A binder at this site has to cover exposed aromatic rings while also satisfying the charged and polar groups between them, most of which sit on loops. The target is a PEPxxWA-CTERM sorting domain-containing protein from Sphingosinicellaceae. All structures and effects on binding here come from computational prediction, not measurement.

Target sequence: MASAILSLFASGTPVAAASVIGATTIRITNLVPTWLQVGEVQAFAAGSGVNVALASNGATAAGSGNYSAQSTPDKAIDGLAPVLFPDIYHSDSAAASEFLEITLLAPTDLASLAIFGRTDSNSDRDLFGISIFGASGQTLFTGQLDNRALNGGGNTLTFDVGAPGVPEPTTWAMLIAGSGLTGAAMRRRAAFAA

Starting minibinder, 82 residues: QDIFDLVRLLLRLIRETARRAGMSPEEAERYVEETRRELERVYDANGGSEAALKEAMERAHDAAYRRFRALGVEFPIIPALV

Backbone model:
Amino acid sequence: MASAILSLFASGTPVAAASVIGATTIRITNLVPTWLQVGEVQAFAAGSGVNVALASNGATAAGSGNYSAQSTPDKAIDGLAPVLFPDIYHSDSAAASEFLEITLLAPTDLASLAIFGRTDSNSDRDLFGISIFGASGQTLFTGQLDNRALNGGGNTLTFDVGAPGVPEPTTWAMLIAGSGLTGAAMRRRAAFAA
Amino acid sequence: QDIFDLVRLLLRLIRETARRAGMSPEEAERYVEETRRELERVYDANGGSEAALKEAMERAHDAAYRRFRALGVEFPIIPALV
Repeated sequence: MASAILSLFASGTPVAAASVIGATTIRITNLVPTWLQVGEVQAFAAGSGVNVALASNGATAAGSGNYSAQSTPDKAIDGLAPVLFPDIYHSDSAAASEFLEITLLAPTDLASLAIFGRTDSNSDRDLFGISIFGASGQTLFTGQLDNRALNGGGNTLTFDVGAPGVPEPTTWAMLIAGSGLTGAAMRRRAAFAA
Repeated sequence: QDIFDLVRLLLRLIRETARRAGMSPEEAERYVEETRRELERVYDANGGSEAALKEAMERAHDAAYRRFRALGVEFPIIPALV
């Protein structure tokens, strides 16, 4: 219903989301002067919806250094959220140069990106800077996620996935039969992350 | 759970770890007292601000963590302060 209402009332052009085509590297920093803490990163492929930021799907992670033997970069790609310190990536210092960098198994067109912090304390630190790079090191996206009010939950960046091709017959049937089934739930997650 | 419970826990861990690191009782107490005085100074200078006190404890915890790591001694991490 919300998507259908937007289609009916949206005669103007909404601000287009950025496209992220062929993502290979996701780099995360903290934009406030404090430690970088990342419980999990989710990066969903356009079309398939697969989370390509999982170690089980071939992602790897590296960081600038970590504040505990347990708080290593792999904690951000192990598929566990919500999580507590020390089962998160936690930077070694509060320096602006600290980072977490996730490398995907293969170049991937992204539909969305979410970052979760820690749920035990200090979620007021969670203003993330985000850079996404292609296989040649070219910048595909720069932006931020402000999760400071989310108690370790994750806001989502949604990317433009382009115009779909000719809809499959099932898609046409669902568009005709039920306006309440599509898409609306996918966009509302951030409002209730607590 | 009040912030002064965190102060007492931090100071206790510094004392215990300093002793494990081979500091004399006098040396350990000087370190604890210096830390306590700095925390009190920041708290008082900022009108009794708990946020300012927490930031000062984060700095003291980080300083202790790095000092003891350099001595090869593990400092117990207080999750709320990292």

The binder starts out using helix 3 and its C-terminal loop. On the helix, E58 and D62 lie against target W35, Y65 meets target Y67, and R66 and R69 pair with target D92. In the loop, I77, P79 and V82 cover target F85, while the backbone hydrogen-bonds to target R118, N122 and R125.

## Trial 1: L9E and V82A

Following L9E and V82A, predicted affinity increases over the starting design, and both replacements are carried forward. Position 9, on helix 1, has no stable target contact in either form. At the C-terminus, alanine keeps valine's packing against target Y67 and F85 and all its backbone hydrogen bonds. Binder H61 takes over from D62 in bonding to target Y67. A smaller terminal residue may seat more easily, though its effect cannot be separated from that of L9E.

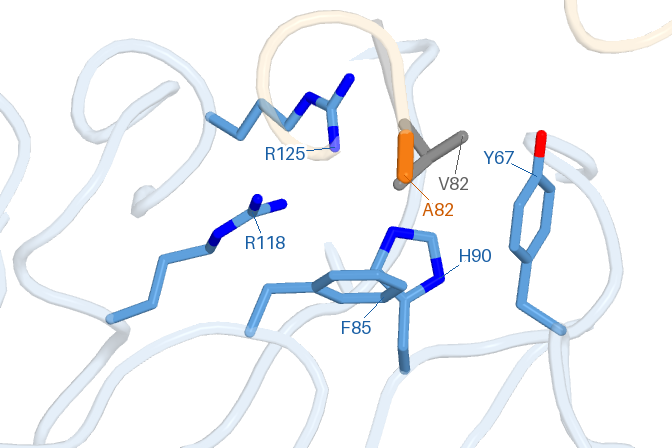
V82A with target Y67, F85, H90, R118 and R125; the old side chain is gray, the new one orange and target residues blue. Only one of the repeated predictions is pictured each time, with dashes for its possible hydrogen bonds; the discussion ignores those that don't recur across predictions.

## Trial 2: R66S and L81D

With R66S and L81D, predicted binding weakens sharply, and no reliable pose emerges. Serine cannot supply the salt bridge that R66, on helix 3, makes with target D92. In the loop, aspartate replaces a leucine that only grazes target R125, adding charge beside the terminal carboxylate. Either change could be responsible.

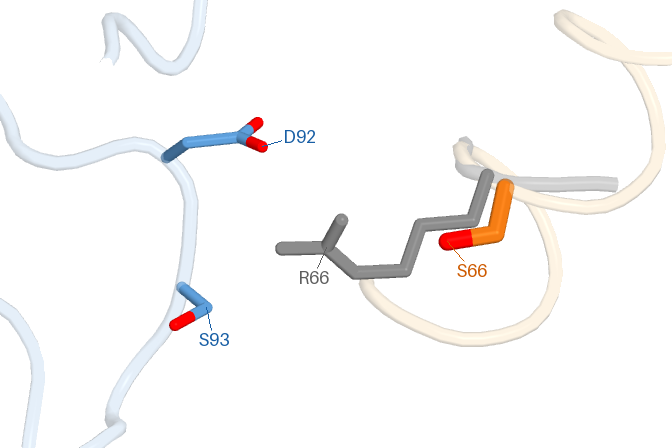
R66S laid onto the earlier pose, with target D92 and S93.

## Trial 3: A80S and A82P

The A80S/A82P variant's predicted affinity probably sinks below that of the best design so far. S80 keeps the backbone bond to target N122, and P82 retains alanine's contacts while also reaching target H90. However, binder P79 comes off target F85, so the stiffer terminus may fit at the expense of the loop before it.

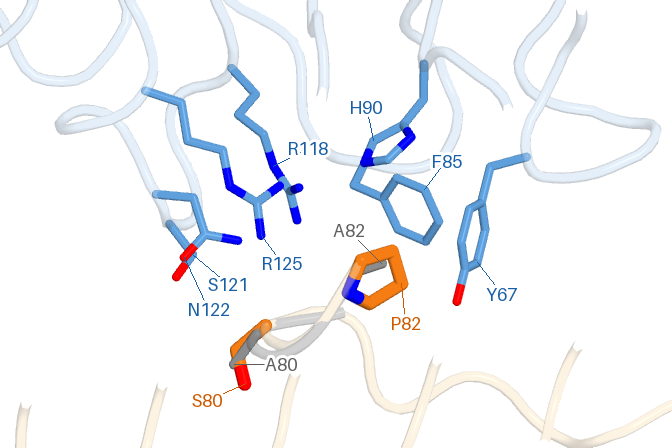
A82P and A80S with target Y67, F85, H90 and N122.

## Trial 4: D62A and Y65R

When D62A and Y65R are tried on helix 3, modelled binding drops. A62 still rests on target W35. R65 preserves tyrosine's contacts with target Y67 and adds a salt bridge and hydrogen bond to target D92. The pose shifts, though, and binder R66 loses its hold on that aspartate, so one charge pair merely replaces another.

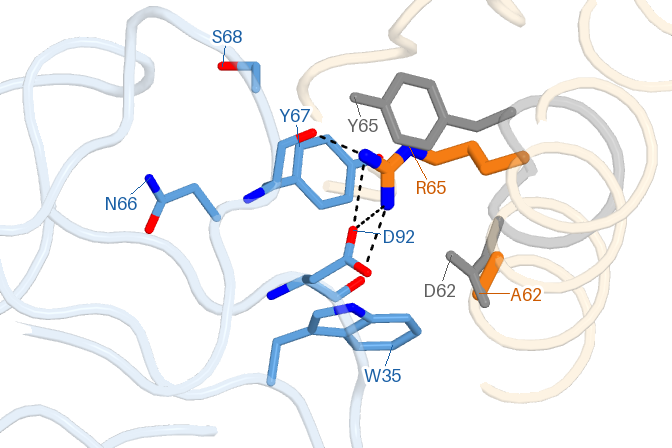
Y65R and D62A with target W35, Y67 and D92.

## Trial 5: K54Y and P79Q

For predicted binding, K54Y with P79Q is harmful. Y54, on helix 3, keeps lysine's hydrogen bond to target N122 and adds target S121. In the loop, Q79 retains proline's contacts and gains bonds to target D120 and the backbone of target F85. These gains do not explain the decline; losing lysine's charge or proline's rigidity might.

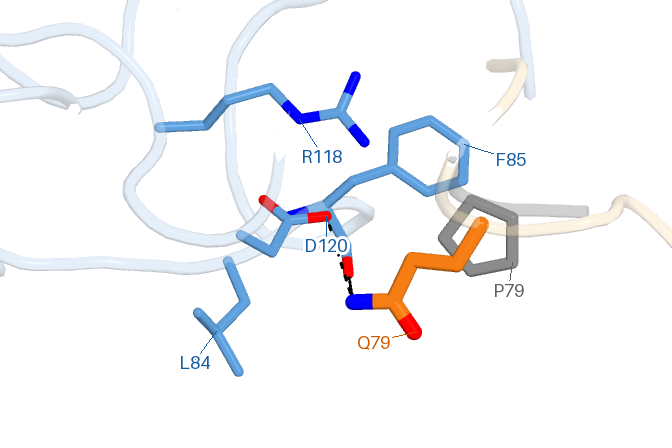
P79Q with target L84, F85, R118 and D120.

## Trial 6: L81D and A82L

Against the best design so far, L81D with A82L likely loses heavily on predicted binding. The variant cannot be placed with confidence. Leucine may crowd the spot where A82 meets target Y67 and F85, but L81D has now appeared in two severe losses and is equally suspect.

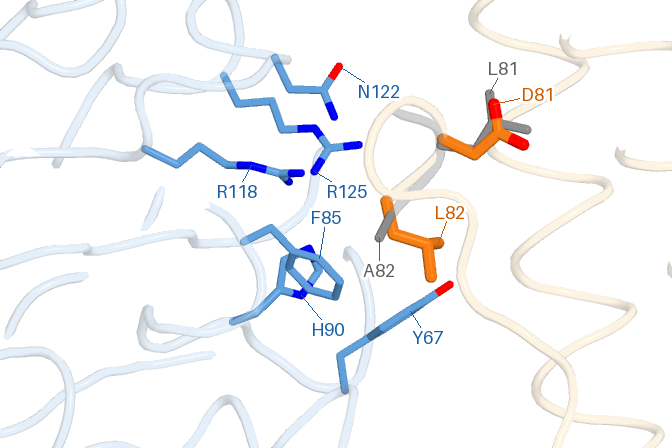
A82L and L81D laid onto the earlier pose, with target Y67, F85 and R125.

## Trial 7: E58Q and Y65R

Following E58Q and Y65R, computed affinity increases over the best design so far, and both helix 3 replacements are kept. Position 58 gives up packing on target W35 and a salt bridge to target R125 for a hydrogen bond to target N122. R65 again takes target D92 from binder R66 while staying against target Y67, a double role suited to arginine's long, charged side chain. The contrast with trial 4 suggests that E58Q helps, D62A hurts, or both.

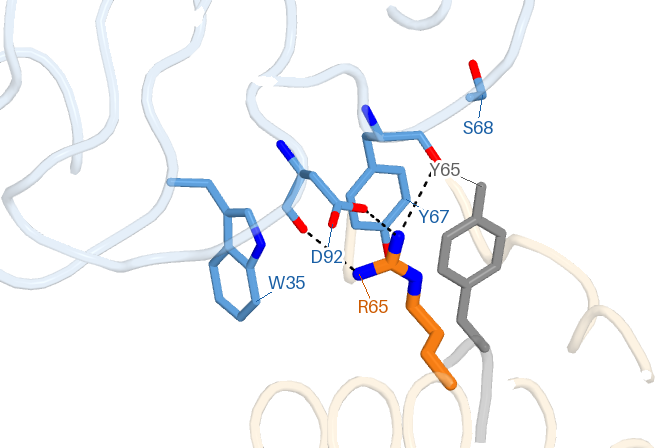
Y65R with target W35, Y67, S68 and D92.

## Trial 8: A80F and A82P

With A80F and A82P, modelled binding weakens greatly. The backbone of A80 bonds to target S121 and N122, whereas F80 makes no lasting contact. P82 stays on the target's aromatic rings, but the pose moves and binder P79 loses target F85 and R118. A bulky ring combined with a rigid terminus probably unseats the loop.

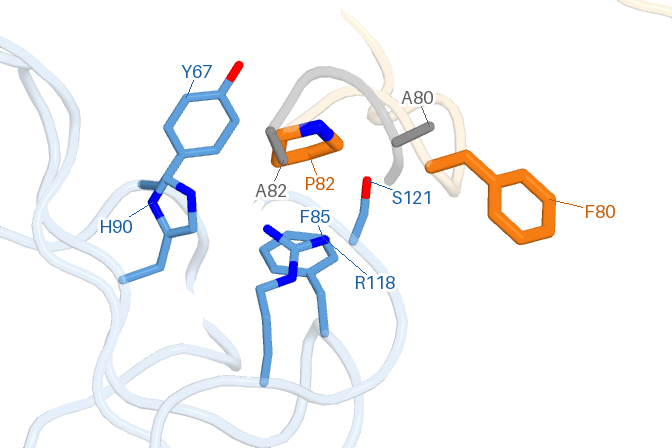
A82P and A80F with target Y67, F85, R118 and S121.

## Trial 9: L10F and L81I

The L10F/L81I variant's computed affinity probably falls below that of the best design so far. Position 10, on helix 1, stays off the interface. I81 turns leucine's glancing contacts into a backbone bond to target R125, and helix 3 gains contacts, while binder A82 loses its bond to target H90. The contacts offer no clear cause.

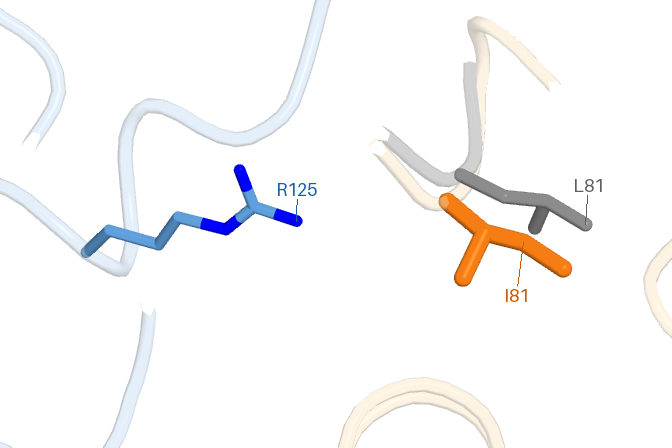
L81I with target R125.

## Trial 10: I78L and L81I

When I78L and L81I are tried in the loop, predicted binding drops. Position 78 has no steady partner before or after, and I81 again bonds to target R125 through its backbone. L81I is shared with the previous loss, suggesting that branching next to the backbone suits this position poorly.

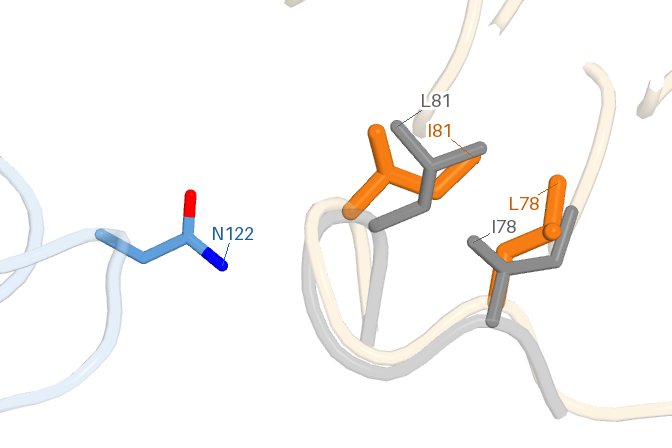
L81I and I78L with target N122.

## Trial 11: R65M and A82R

For modelled binding, R65M with A82R is very harmful, leaving no dependable pose. Methionine cannot reproduce the salt bridge from R65 to target D92. Arginine at the terminus brings bulk and positive charge near target R118 and R125, where repulsion is plausible. Both may contribute.

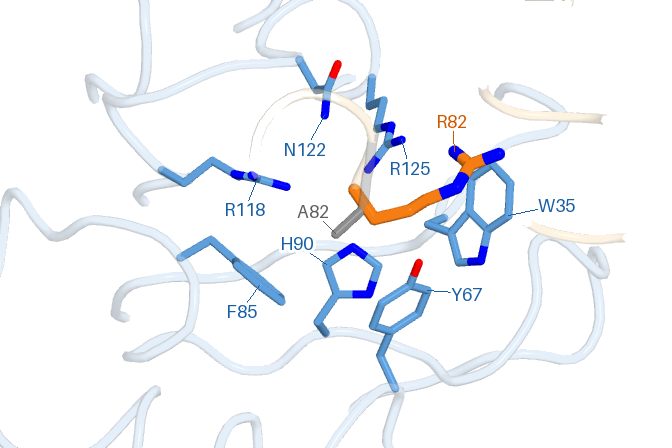
A82R laid onto the earlier pose, with target Y67, F85, R118 and R125.

## Trial 12: Q58L and P79T

Against the best design so far, Q58L with P79T likely ties on predicted binding, and neither is kept. L58 gives up the hydrogen bond to target N122 and only brushes target W35 and R125. T79 matches proline's packing against target F85 and its backbone bond to target R118, so the proline ring appears dispensable.

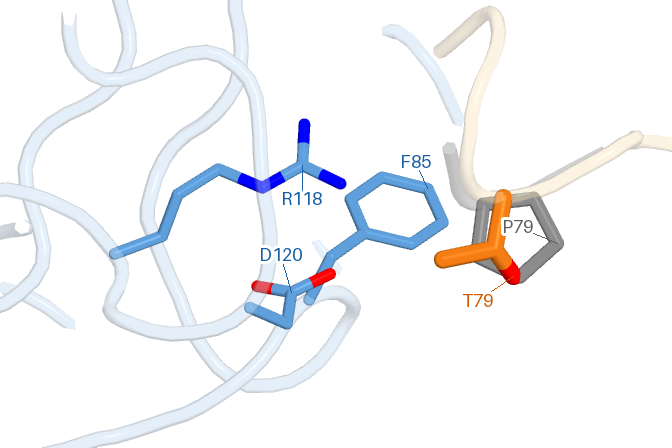
P79T with target F85, R118 and D120.

## Trial 13: D62P and A82G

Following D62P and A82G, expected affinity decreases steeply from the best design so far, and the binder's placement becomes uncertain. Proline probably distorts helix 3 where D62 meets target W35, while glycine removes the methyl group that touches target Y67 and F85.

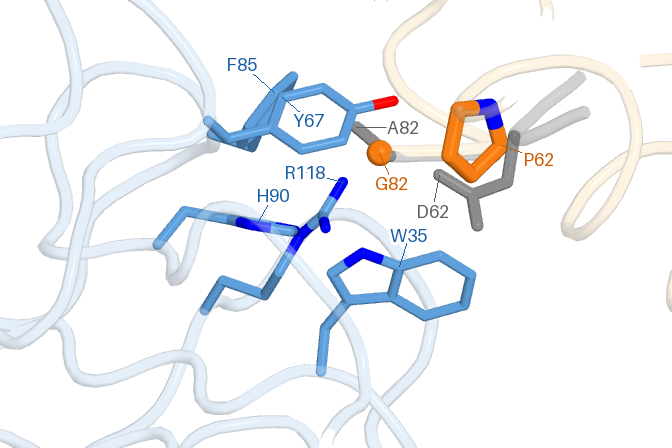
A82G and D62P with target W35, Y67 and F85.

## Trial 14: D62F and R69S

With D62F and R69S on helix 3, computed binding weakens. F62 extends its packing from target W35 to target D92 and S93. However, S69 loses arginine's salt bridge to target D92, and binder R65 loses its bonds there too. The added packing apparently cannot make up for leaving that carboxylate without its positive partners.

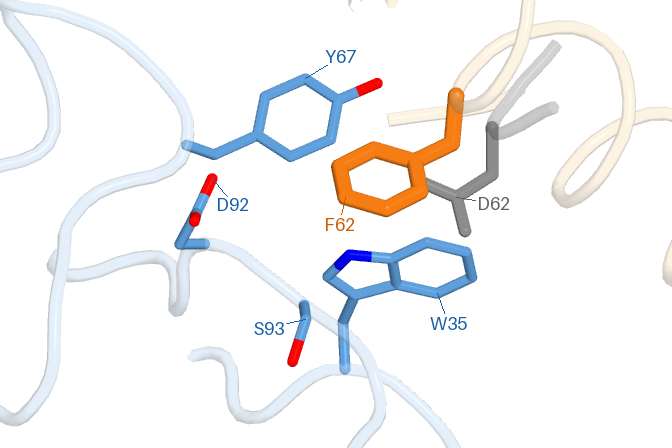
D62F with target W35, Y67, D92 and S93.

## Trial 15: L13V and D62A

The L13V/D62A variant's modelled affinity probably sinks below that of the best design so far. Position 13, on helix 1, does not engage the target in either form. A62 still touches target W35, as binder H61 now does, but the pose shifts. Both D62A variants move and lose ground, which suggests that the aspartate helps position the helix.

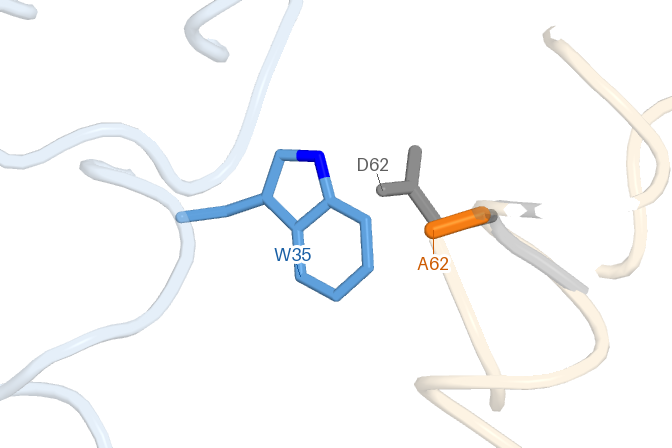
D62A with target W35, the old binder laid onto the new pose.

## Trial 16: L10F and I78L

When L10F and I78L are tried together, predicted binding rises, and both are carried forward. Neither the helix 1 residue nor the loop residue has a stable target contact, so the effect is presumably indirect. Binder K54 trades its bond to target S121 for a salt bridge with target D124, binder Q58 moves from target N122 to target T34 and R125, and binder A82 releases target H90. Each replacement previously lost alongside L81I, strengthening the case against that isoleucine.

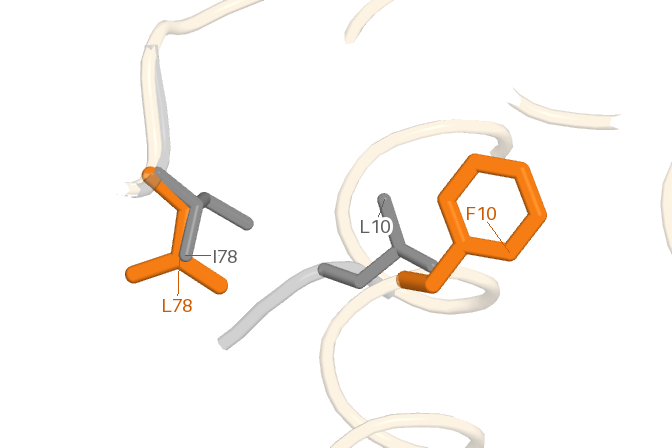
L10F and I78L, with no target residue close enough to draw.

## Trial 17: A80H and A82P

For predicted binding, A80H with A82P is severely harmful, and no trustworthy pose remains. Histidine adds a ring where the backbone of A80 bonds to target N122. Every A82P variant loses, but those with a ring at position 80 fall further than the one with serine, hinting at limited room there.

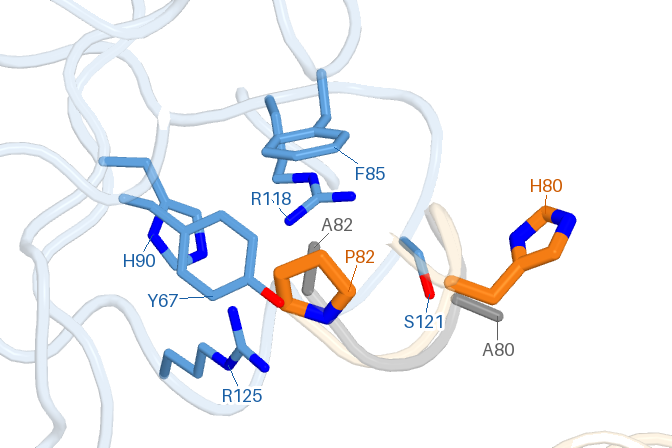
A82P and A80H with target Y67, F85, S121 and R125.

## Trial 18: D62E and A82V

Against the best design so far, D62E with A82V likely loses by a wide margin on computed binding. E62 keeps target W35 but loses aspartate's packing on target S93 and A94 and its bond to the latter's backbone. V82 swaps a backbone bond from target N122 to target H90. Binder K54 and Q58 also lose their links to target D124 and R125, respectively. Modest extra bulk at these two positions may disturb the wider polar network.

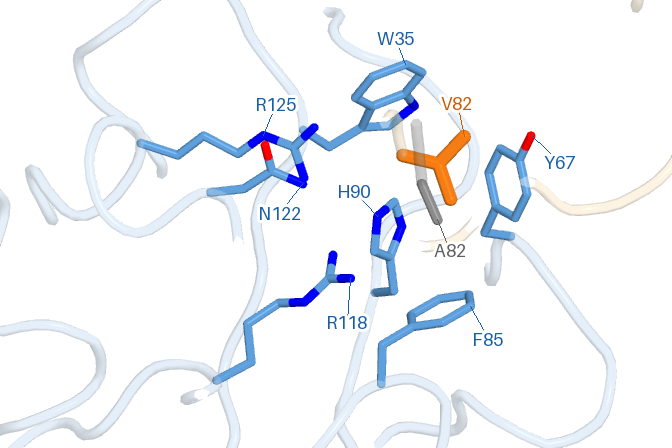
A82V with target Y67, F85, H90, N122 and R125.

## What the target wants

The best design overall comes from trial 16 and carries L9E, L10F, E58Q, Y65R, I78L and V82A. It is predicted to bind far better than the start, with a confidently modelled interface.

Final sequence: QDIFDLVREFLRLIRETARRAGMSPEEAERYVEETRRELERVYDANGGSEAALKEAMQRAHDAARRRFRALGVEFPILPALA

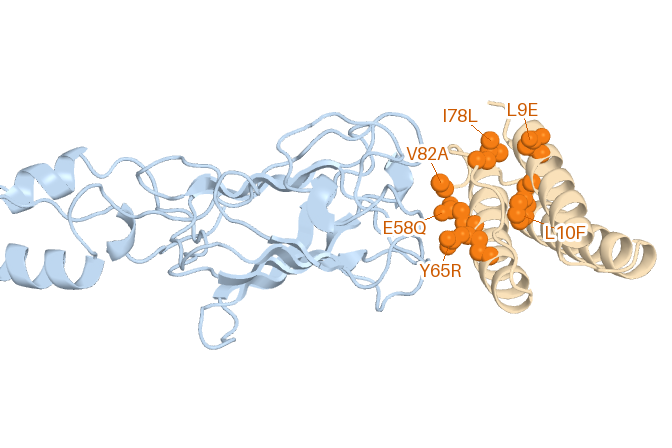
The final complex, with the target pale blue, the binder pale orange and side chains that differ from the start as orange spheres.

On binder helix 3, the predictions favor arginines at 65 and 69 to pair with target D92, H61 against target W35 and Y67, and a short aspartate at 62 beside target W35, S93 and A94. Binder K54 reaches target N122 and D124, and binder Q58 bonds to target T34 and R125, although position 58 seems fairly tolerant.

In the binder's loop, they favor I77 and proline or threonine at 79 over target F85, followed by alanine, leucine and alanine at 80 to 82. This ending lets the backbone bond to target R118, N122 and R125. Away from the target, binder F10 and L78 are favored as a pair.

The predictions argue against rings at binder position 80, aspartate or isoleucine at 81, anything larger or smaller than alanine at 82, replacing D62, and leaving target D92 without a positive partner. Because all replacements come in pairs, these single-position preferences remain inferences.